# Single and paired swaps in a three-helix minibinder against a DUF2513 domain-containing protein

The target is the DUF2513 domain-containing protein from *Rahnella sikkimica*.

Target sequence: MLTFCGDQLFIRGRDIIFFYKIKAIKMNRDNGVVYKMLKFVKNNGRAQLQDFPEFSPEIAEWHFHYLIDNRLVSKVQSKYDGQYIITGLTTVGNMQLIEGAE

Starting binder sequence: MSEIDRIALRLVRRYLRIIARHGGDLDALARRLWREVKRELRRWRRRNGRRPLTSEEANDEVWRLLDRAIRRVMAQ

Computed backbone of the complex, before any changes:
Amino acid sequence: MLTFCGDQLFIRGRDIIFFYKIKAIKMNRDNGVVYKMLKFVKNNGRAQLQDFPEFSPEIAEWHFHYLIDNRLVSKVQSKYDGQYIITGLTTVGNMQLIEGAE
Amino acid sequence: MSEIDRIALRLVRRYLRIIARHGGDLDALARRLWREVKRELRRWRRRNGRRPLTSEEANDEVWRLLDRAIRRVMAQ
Repeated sequence: MLTFCGDQLFIRGRDIIFFYKIKAIKMNRDNGVVYKMLKFVKNNGRAQLQDFPEFSPEIAEWHFHYLIDNRLVSKVQSKYDGQYIITGLTTVGNMQLIEGAE
Repeated sequence: MSEIDRIALRLVRRYLRIIARHGGDLDALARRLWREVKRELRRWRRRNGRRPLTSEEANDEVWRLLDRAIRRVMAQ
């Protein structure tokens, strides 16, 4: 990680770009994505991340974990690969689905 | 420096090493780092008996943690 004085930004150019991309990530929750995922869970009774190929992998993964982290859904964790399986809506998740439809 | 700040700094340094060795998709790596810091922040808060954060609150705290960690790396 040693850099030269005149070349510090040039040698570390990718590091600087990486830092800007981090700071730009303050991701806005997409309520349309949340609604679609909650609706899917209500209609199907469960969900896995691969059930949402219509979203980019990053959007799908972020929102899938958003539902879990904010306790909008119940889940189990597979012992085989550690992936989460959503197993239903919580009371809060149902309320948020109803509010999103309005 | 708080424990959660040390964790965030350690993670930033780890990702800089990954980029140095392998390069990679900087957008994907940045989002992965963000998620890891957020996971550690929520875990740390649970260990310390603090209320769960909303996603918006958590993202605000992650931003502050990463801003501090980045400034520290840049000052080395």

Structures and binding effects alike are computed here by a structure prediction model; none of them is measured in a laboratory.

## 1. Trp63Glu

The first candidate replaces Trp63, on helix 3 of the binder, with glutamate. The Trp63Glu variant is thought to leave this binder about as able to bind the target, so the starting design remains the working design. Trp63 lies against Lys23 and Lys26 of the target and hydrogen-bonds to the backbone of Lys23. Glu63 gives up Lys23 altogether but keeps its contact with Lys26 and adds a salt bridge to it. Elsewhere, the binder's Leu26 loses its contact with the target's Lys21. A likely reading is that the new charge pairing with Lys26 roughly repays what the indole ring gave at Lys23.

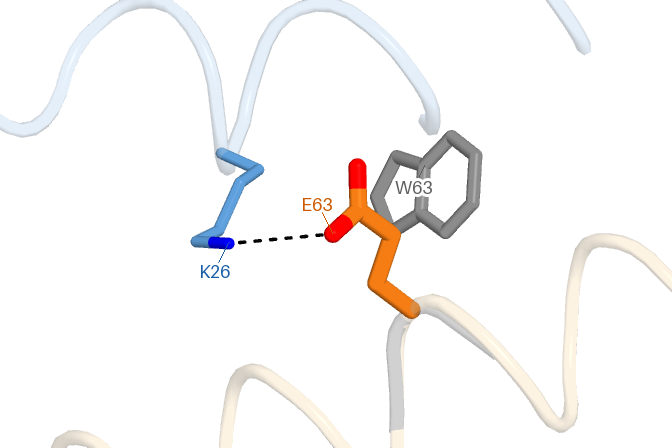
Close-up of Trp63Glu, with the old side chain in gray, the new one in orange and the target's Lys26 in blue. Each close-up shows one of several predicted models, with close polar atoms joined by dashes; the text goes by what most predictions agree on, which may be fewer bonds.

## 2. Val12Arg

This candidate places an arginine at Val12, on helix 1 of the binder. On the matter of Val12Arg, predicted binding suffers badly, and the swap is not kept. Val12 sits at the margin of the interface, making only slight contact with the target's Phe19. The model does not settle on a reliable placement for Arg12, so there are no new contacts to compare. The probable problem is that a long, positively charged side chain is a poor replacement for a small nonpolar one beside a phenylalanine.

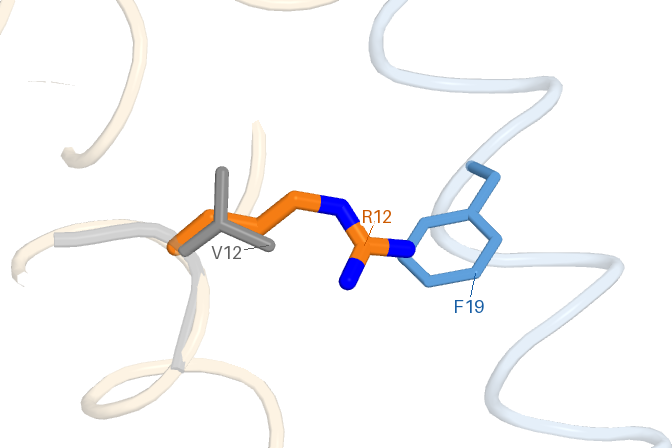
Close-up of Val12Arg, with the variant laid onto the earlier design's pose and the target's Phe19 drawn.

## 3. Val73Glu

The swap here is at Val73, on helix 3 of the binder, which becomes glutamate. Predicted binding by the Val73Glu variant trails that of the working design by a plain margin, and valine stays. Like Val12, Val73 has only a light touch on the target's Phe19. Glu73 has no dependable modelled position, so its own contacts cannot be read. It seems likely that a negative charge gains little next to Phe19, an aromatic residue with no charge to pair with.

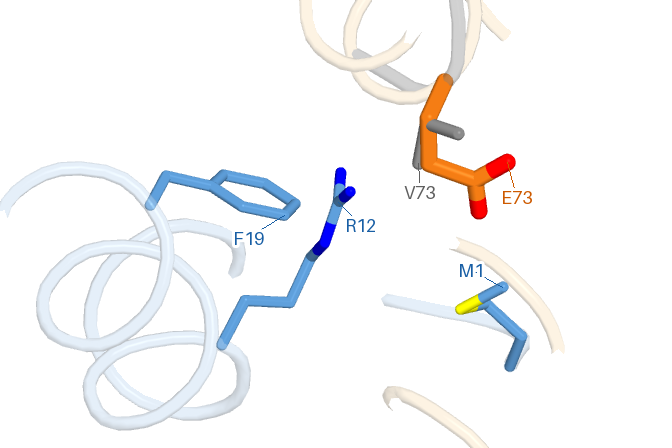
Close-up of Val73Glu, with the variant laid onto the earlier design's pose and the target's Met1, Arg12 and Phe19 drawn.

## 4. Ala30Leu + Asn59Glu

Two swaps are made together: Ala30Leu on helix 2 and Asn59Glu on helix 3. The pair is thought to leave this binder far less able to bind the target, and neither swap is carried forward. Ala30 rests against Phe18, Lys21 and Ile22 of the target, while Asn59 has no lasting contact with it. Neither new side chain is placed with confidence. Leucine is bulkier than alanine and may crowd a closely filled spot, but because the two swaps arrive together, the predicted loss cannot be assigned to either.

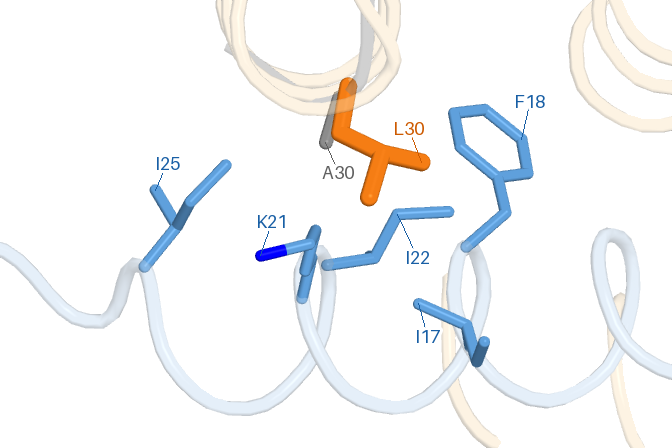
Close-up of Ala30Leu, with the variant laid onto the earlier design's pose and the target's Ile17, Phe18, Lys21, Ile22 and Ile25 drawn.

## 5. Asp27Trp + Asn59Asp

This candidate joins Asp27Trp on helix 2 to Asn59Asp on helix 3. On the matter of Asp27Trp + Asn59Asp, predicted binding improves by a large margin, and both swaps enter the working design. Asp27 contacts the target's Lys21 and forms a salt bridge with it. Trp27 gives up that salt bridge but still touches Lys21, and it reaches Ile25, Asn28 and Trp62 as well. Asn59 has no steady partner, whereas Asp59 contacts Lys26 and forms a salt bridge with Arg29.

The modelled pose also shifts. The binder's Leu29 now meets Phe18, and its Arg31 meets Trp62 and His65. A broad aromatic side chain at 27 and a new negative charge at 59 both plausibly help, though nothing here separates their shares.

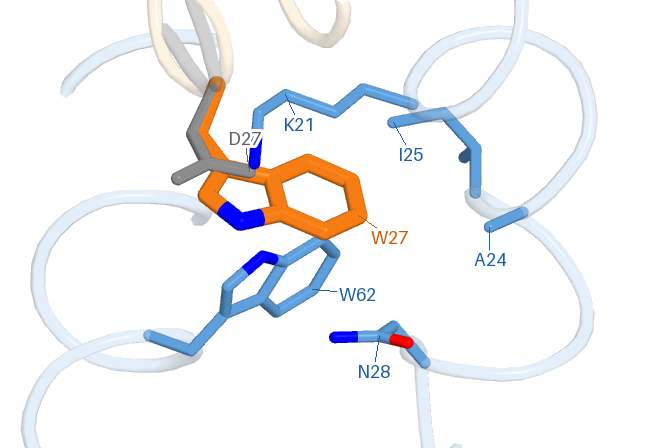
Close-up of Asp27Trp, with the old binder laid onto the new pose and the target's Lys21, Ala24, Ile25, Asn28 and Trp62 drawn.

## 6. Asp60Glu + Ile70Leu

Both swaps in this candidate, Asp60Glu and Ile70Leu, fall on helix 3, and both are conservative. Predicted binding by the Asp60Glu + Ile70Leu variant falls far behind that of the working design, which is left unchanged. Asp60 forms a salt bridge with the target's Lys26, and Ile70 sits against Phe19, Ile22 and Lys23. Neither replacement has a trustworthy modelled position. Glutamate keeps the charge and leucine keeps the nonpolar character, so a change in side-chain length or shape is the likelier cause, but which swap does the damage remains open.

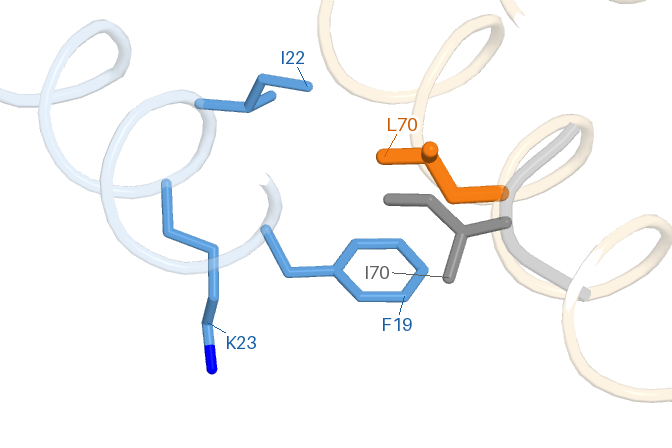
Close-up of Ile70Leu, with the target's Phe19, Ile22 and Lys23 drawn.

## 7. Lys38Glu

Lys38, on helix 2 of the binder, is exchanged for glutamate, which reverses its charge. The Lys38Glu variant is thought to leave this binder better able to bind the target, by a plain margin, and Glu38 joins Trp27 and Asp59 in the working design. Neither the lysine nor the glutamate has a steady contact with the target, so the interface does not explain the gain.

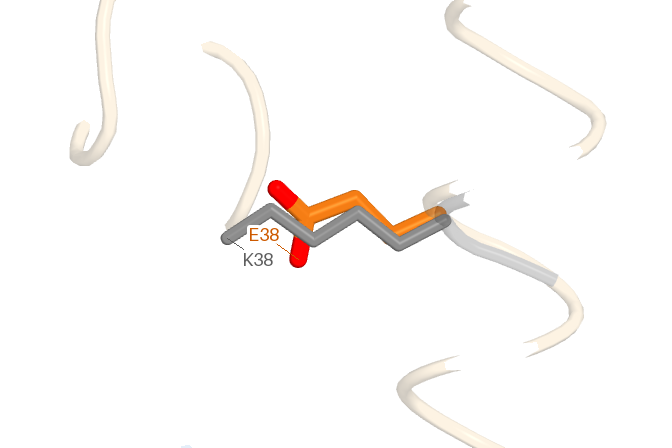
Close-up of Lys38Glu, with no target residue close enough to be drawn.

## 8. Arg31Tyr + Asp60Ser

Here Arg31Tyr on helix 2 is paired with Asp60Ser on helix 3. On the matter of Arg31Tyr + Asp60Ser, predicted binding suffers severely, and both original residues are retained. In the working design, Arg31 touches Ile25, Trp62, His65, Tyr66 and Asp69 of the target and forms a salt bridge with Asp69. Tyr31 keeps only Ile25 and Trp62. At position 60, the salt bridge with Lys26 gives way to a hydrogen bond.

The losses extend to neighbors: Trp27 no longer meets Ile25 or Asn28, and the binder's Arg32 loses its own salt bridge with Asp69. Each swap removes a charge that has an opposite partner on the target, which probably matters, but the pair cannot be divided.

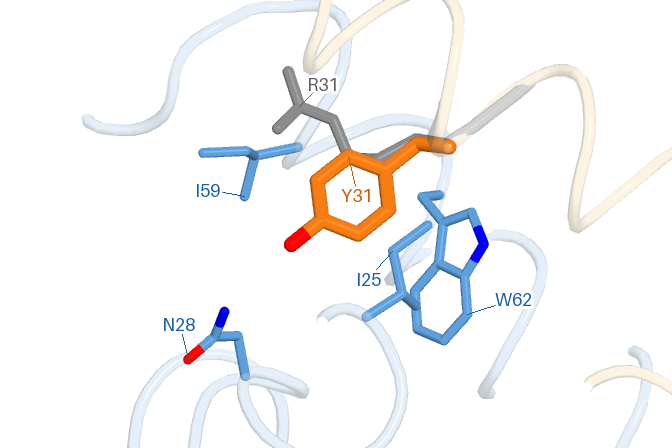
Close-up of Arg31Tyr, with the old binder laid onto the new pose and the target's Ile25, Asn28, Ile59 and Trp62 drawn.

## 9. His22Ser

This candidate trades His22, on helix 1 of the binder, for serine. Predicted binding by the His22Ser variant resembles that of the working design, and histidine is kept. Neither residue has a steady contact with the target. The simplest inference is that the position lies outside the working interface, so a change of side chain there has little to disturb.

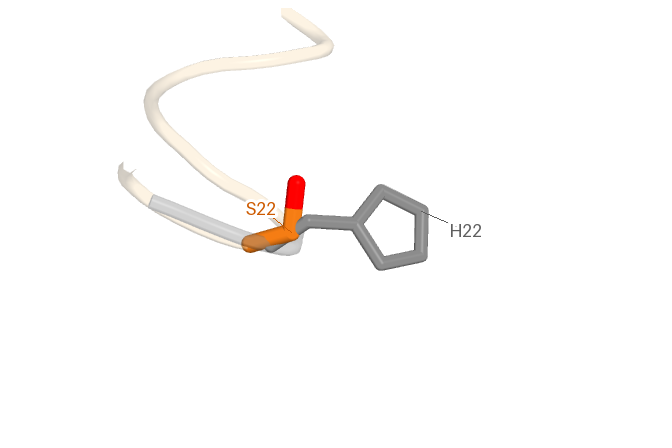
Close-up of His22Ser, with no target residue close enough to be drawn.

## 10. Leu26Ser

Leu26, on helix 2 of the binder, becomes serine. The Leu26Ser variant is thought to leave this binder less able to bind the target, by a plain margin, and leucine stays. Leu26 nestles among Arg14, Ile17, Phe18 and Lys21 of the target. Ser26 keeps only Lys21, through a hydrogen bond. Further off, Trp27 loses Asn28, Arg32 loses its salt bridge with Asp69, and Met74 loses Ile11. The small polar side chain probably cannot replace the nonpolar contact that leucine makes with Ile17 and Phe18.

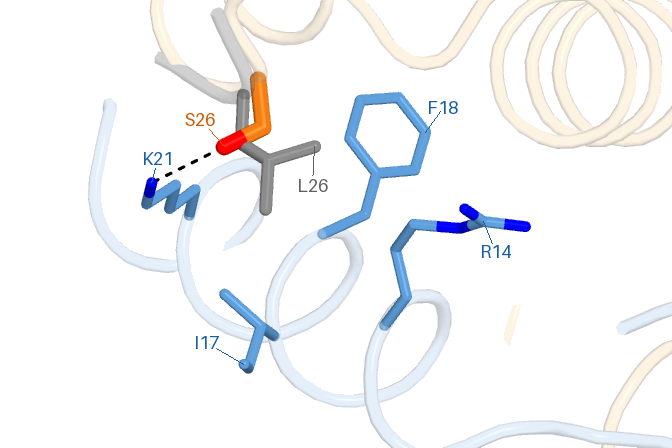
Close-up of Leu26Ser, with the target's Arg14, Ile17, Phe18 and Lys21 drawn.

## 11. Met74Arg

The swap is at Met74, on helix 3 of the binder, which becomes arginine. On the matter of Met74Arg, predicted binding is essentially unaffected, and the working design keeps its methionine. Met74 contacts Ile11, Ile16 and Phe19 of the target; Arg74 holds on to Phe19 alone. Perhaps the long arginine side chain preserves enough contact with the phenylalanine to make up for losing the two isoleucines.

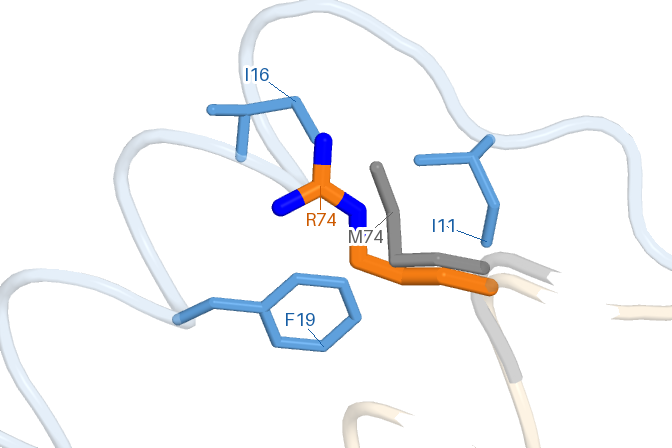
Close-up of Met74Arg, with the target's Ile11, Ile16 and Phe19 drawn.

## 12. Trp34Val

Trp34, on helix 2 of the binder, is cut down to valine. Predicted binding by the Trp34Val variant trails that of the working design by a wide margin, and tryptophan remains. Trp34 spreads over Ile22, Ile25 and Lys26 of the target. Val34 is not placed reliably enough for its contacts to be read. Valine is nonpolar too, so the likely loss is one of size and aromatic surface.

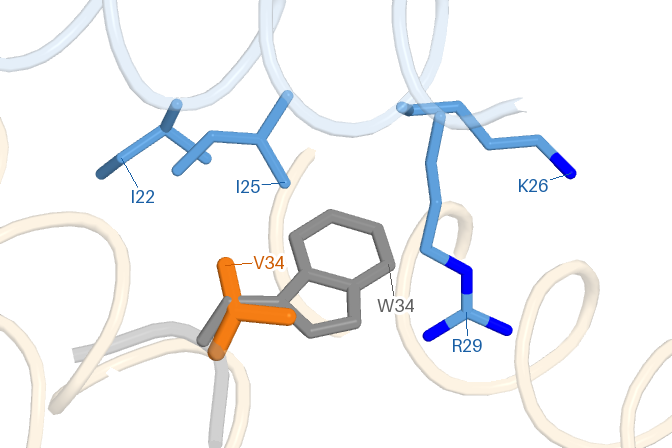
Close-up of Trp34Val, with the target's Ile22, Ile25, Lys26 and Arg29 drawn.

## 13. Arg31Met

Position 31 on helix 2 is changed again, this time from arginine to methionine and with no second swap. The Arg31Met variant is thought to leave this binder much less able to bind the target, so Arg31 stays. Met31 still reaches Ile25, Trp62, Tyr66 and Asp69, but it loses His65 and the salt bridge with Asp69. Trp27 also loses Asn28, Arg32 loses its salt bridge with Asp69, and the binder's Asp67 loses its close contact with Lys23. With much of the contact preserved, the missing positive charge is the likeliest reason for the predicted drop.

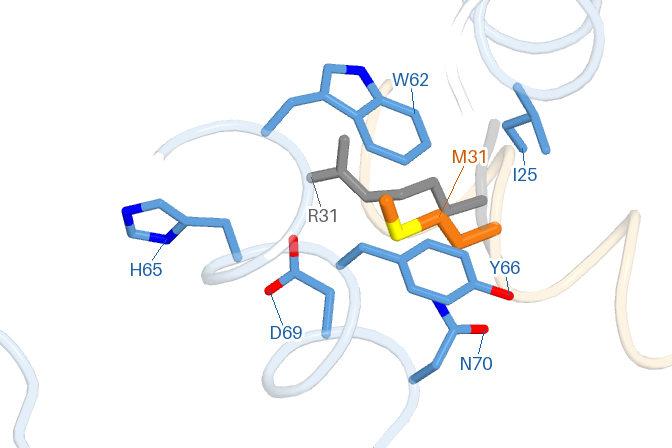
Close-up of Arg31Met, with the target's Ile25, Trp62, His65, Tyr66, Asp69 and Asn70 drawn.

## 14. Leu66Met

Leu66, on helix 3 of the binder, is swapped for methionine. On the matter of Leu66Met, predicted binding suffers heavily, and leucine is retained. Both side chains meet the target's Ile22, so the contact at this position does not account for the drop. The visible losses lie on helix 2, where Trp27 parts from Ile25 and Asn28, and Leu29 from Phe18. Methionine's different shape may disturb how the helices sit, but that is only a tentative reading.

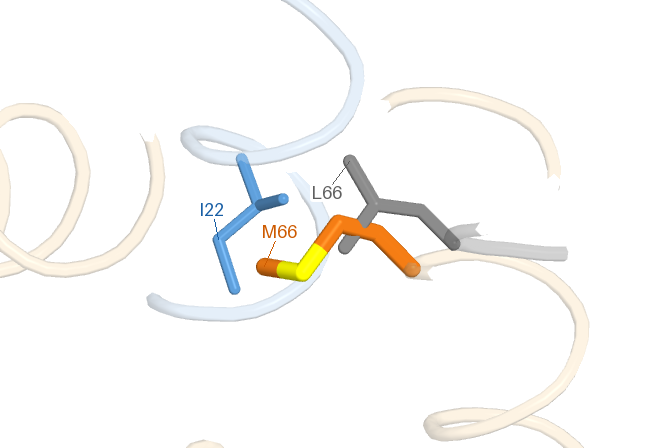
Close-up of Leu66Met, with the target's Ile22 drawn.

## 15. Leu29Met + Asp67Glu

This candidate combines Leu29Met on helix 2 with Asp67Glu on helix 3. Predicted binding by the Leu29Met + Asp67Glu variant falls far short of that of the working design, and neither swap is adopted. Met29 keeps leucine's contact with Phe18. Glu67, by contrast, loses both the contact and the salt bridge that Asp67 has with Lys23.

Around them, Trp27 gains Ala24 but loses Asn28, Trp63 gains Ile22 but loses its hydrogen bond to the backbone of Lys23, and Arg32 loses its salt bridge with Asp69. The broken pairing at 67 is a reasonable suspect, since the charge is the same and only the length differs, yet the two swaps are not tested apart.

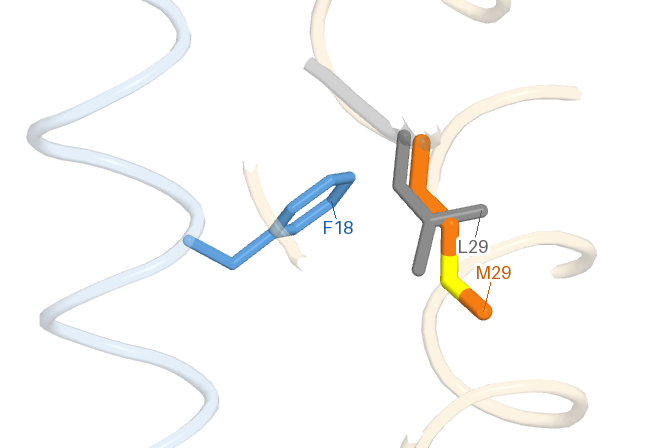
Close-up of Leu29Met, with the target's Phe18 drawn.

## 16. Leu26Gly

Leu26 on helix 2 is altered once more, now to glycine. The Leu26Gly variant is thought to leave this binder far less able to bind the target, and leucine keeps its place. The contacts at stake are again Arg14, Ile17, Phe18 and Lys21, and Gly26 has no dependable modelled position. Glycine has no side chain to fill the space leucine occupies, which is probably the main deficit and agrees with the result for serine.

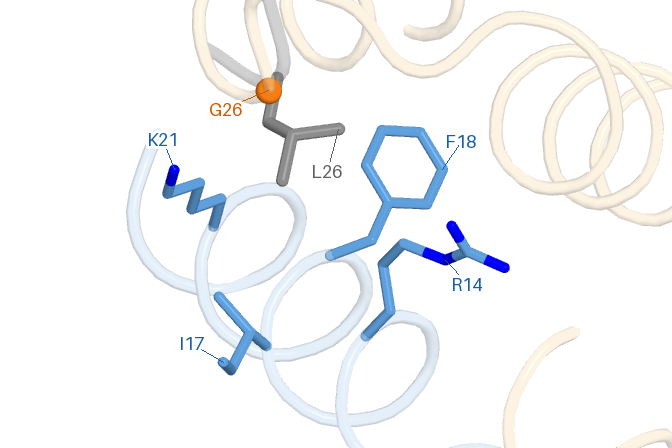
Close-up of Leu26Gly, with the target's Arg14, Ile17, Phe18 and Lys21 drawn.

## The best design

The best design overall is the starting binder with Asp27Trp, Asn59Asp and Lys38Glu. It is predicted to bind far better than the starting design.

Final binder sequence: MSEIDRIALRLVRRYLRIIARHGGDLWALARRLWREVERELRRWRRRNGRRPLTSEEADDEVWRLLDRAIRRVMAQ

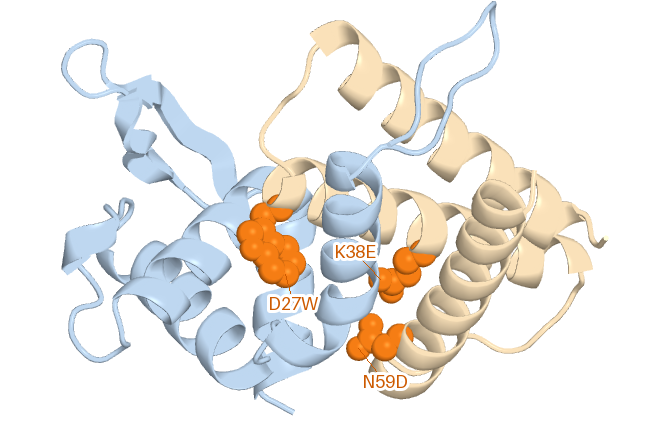
The whole final complex, with the target in pale blue, the binder in pale orange and the side chains that differ from the start as orange spheres.

## What this target wants from a binder

The predictions favor a nonpolar helix 2 face against Ile17, Phe18, Ile22 and Ile25 of the target. Position 26 wants leucine: serine and glycine both do worse. Position 34 wants tryptophan rather than the smaller valine. Tryptophan at 27 looks favorable, although it arrives together with Asp59. On helix 3, leucine at 66 is preferred to methionine.

Charge should match the target's own. Arg31 faces Asp69, and methionine does not replace it even while keeping most of its contacts. Acidic residues at 59, 60 and 67 suit Arg29, Lys26 and Lys23 respectively, with aspartate the better-supported choice, though every swap at these positions is tested in a pair. The same doubt covers keeping Ala30, Leu29 and Ile70.

Changes to avoid are a charge at 12 or 73, near Phe19, and the loss of nonpolar bulk at 26 or 34. Not every position is so strict: Met74 tolerates arginine, His22 tolerates serine, and Trp63 tolerates glutamate, at least in the starting design. Glutamate at 38 is also favored, for reasons the contacts do not show.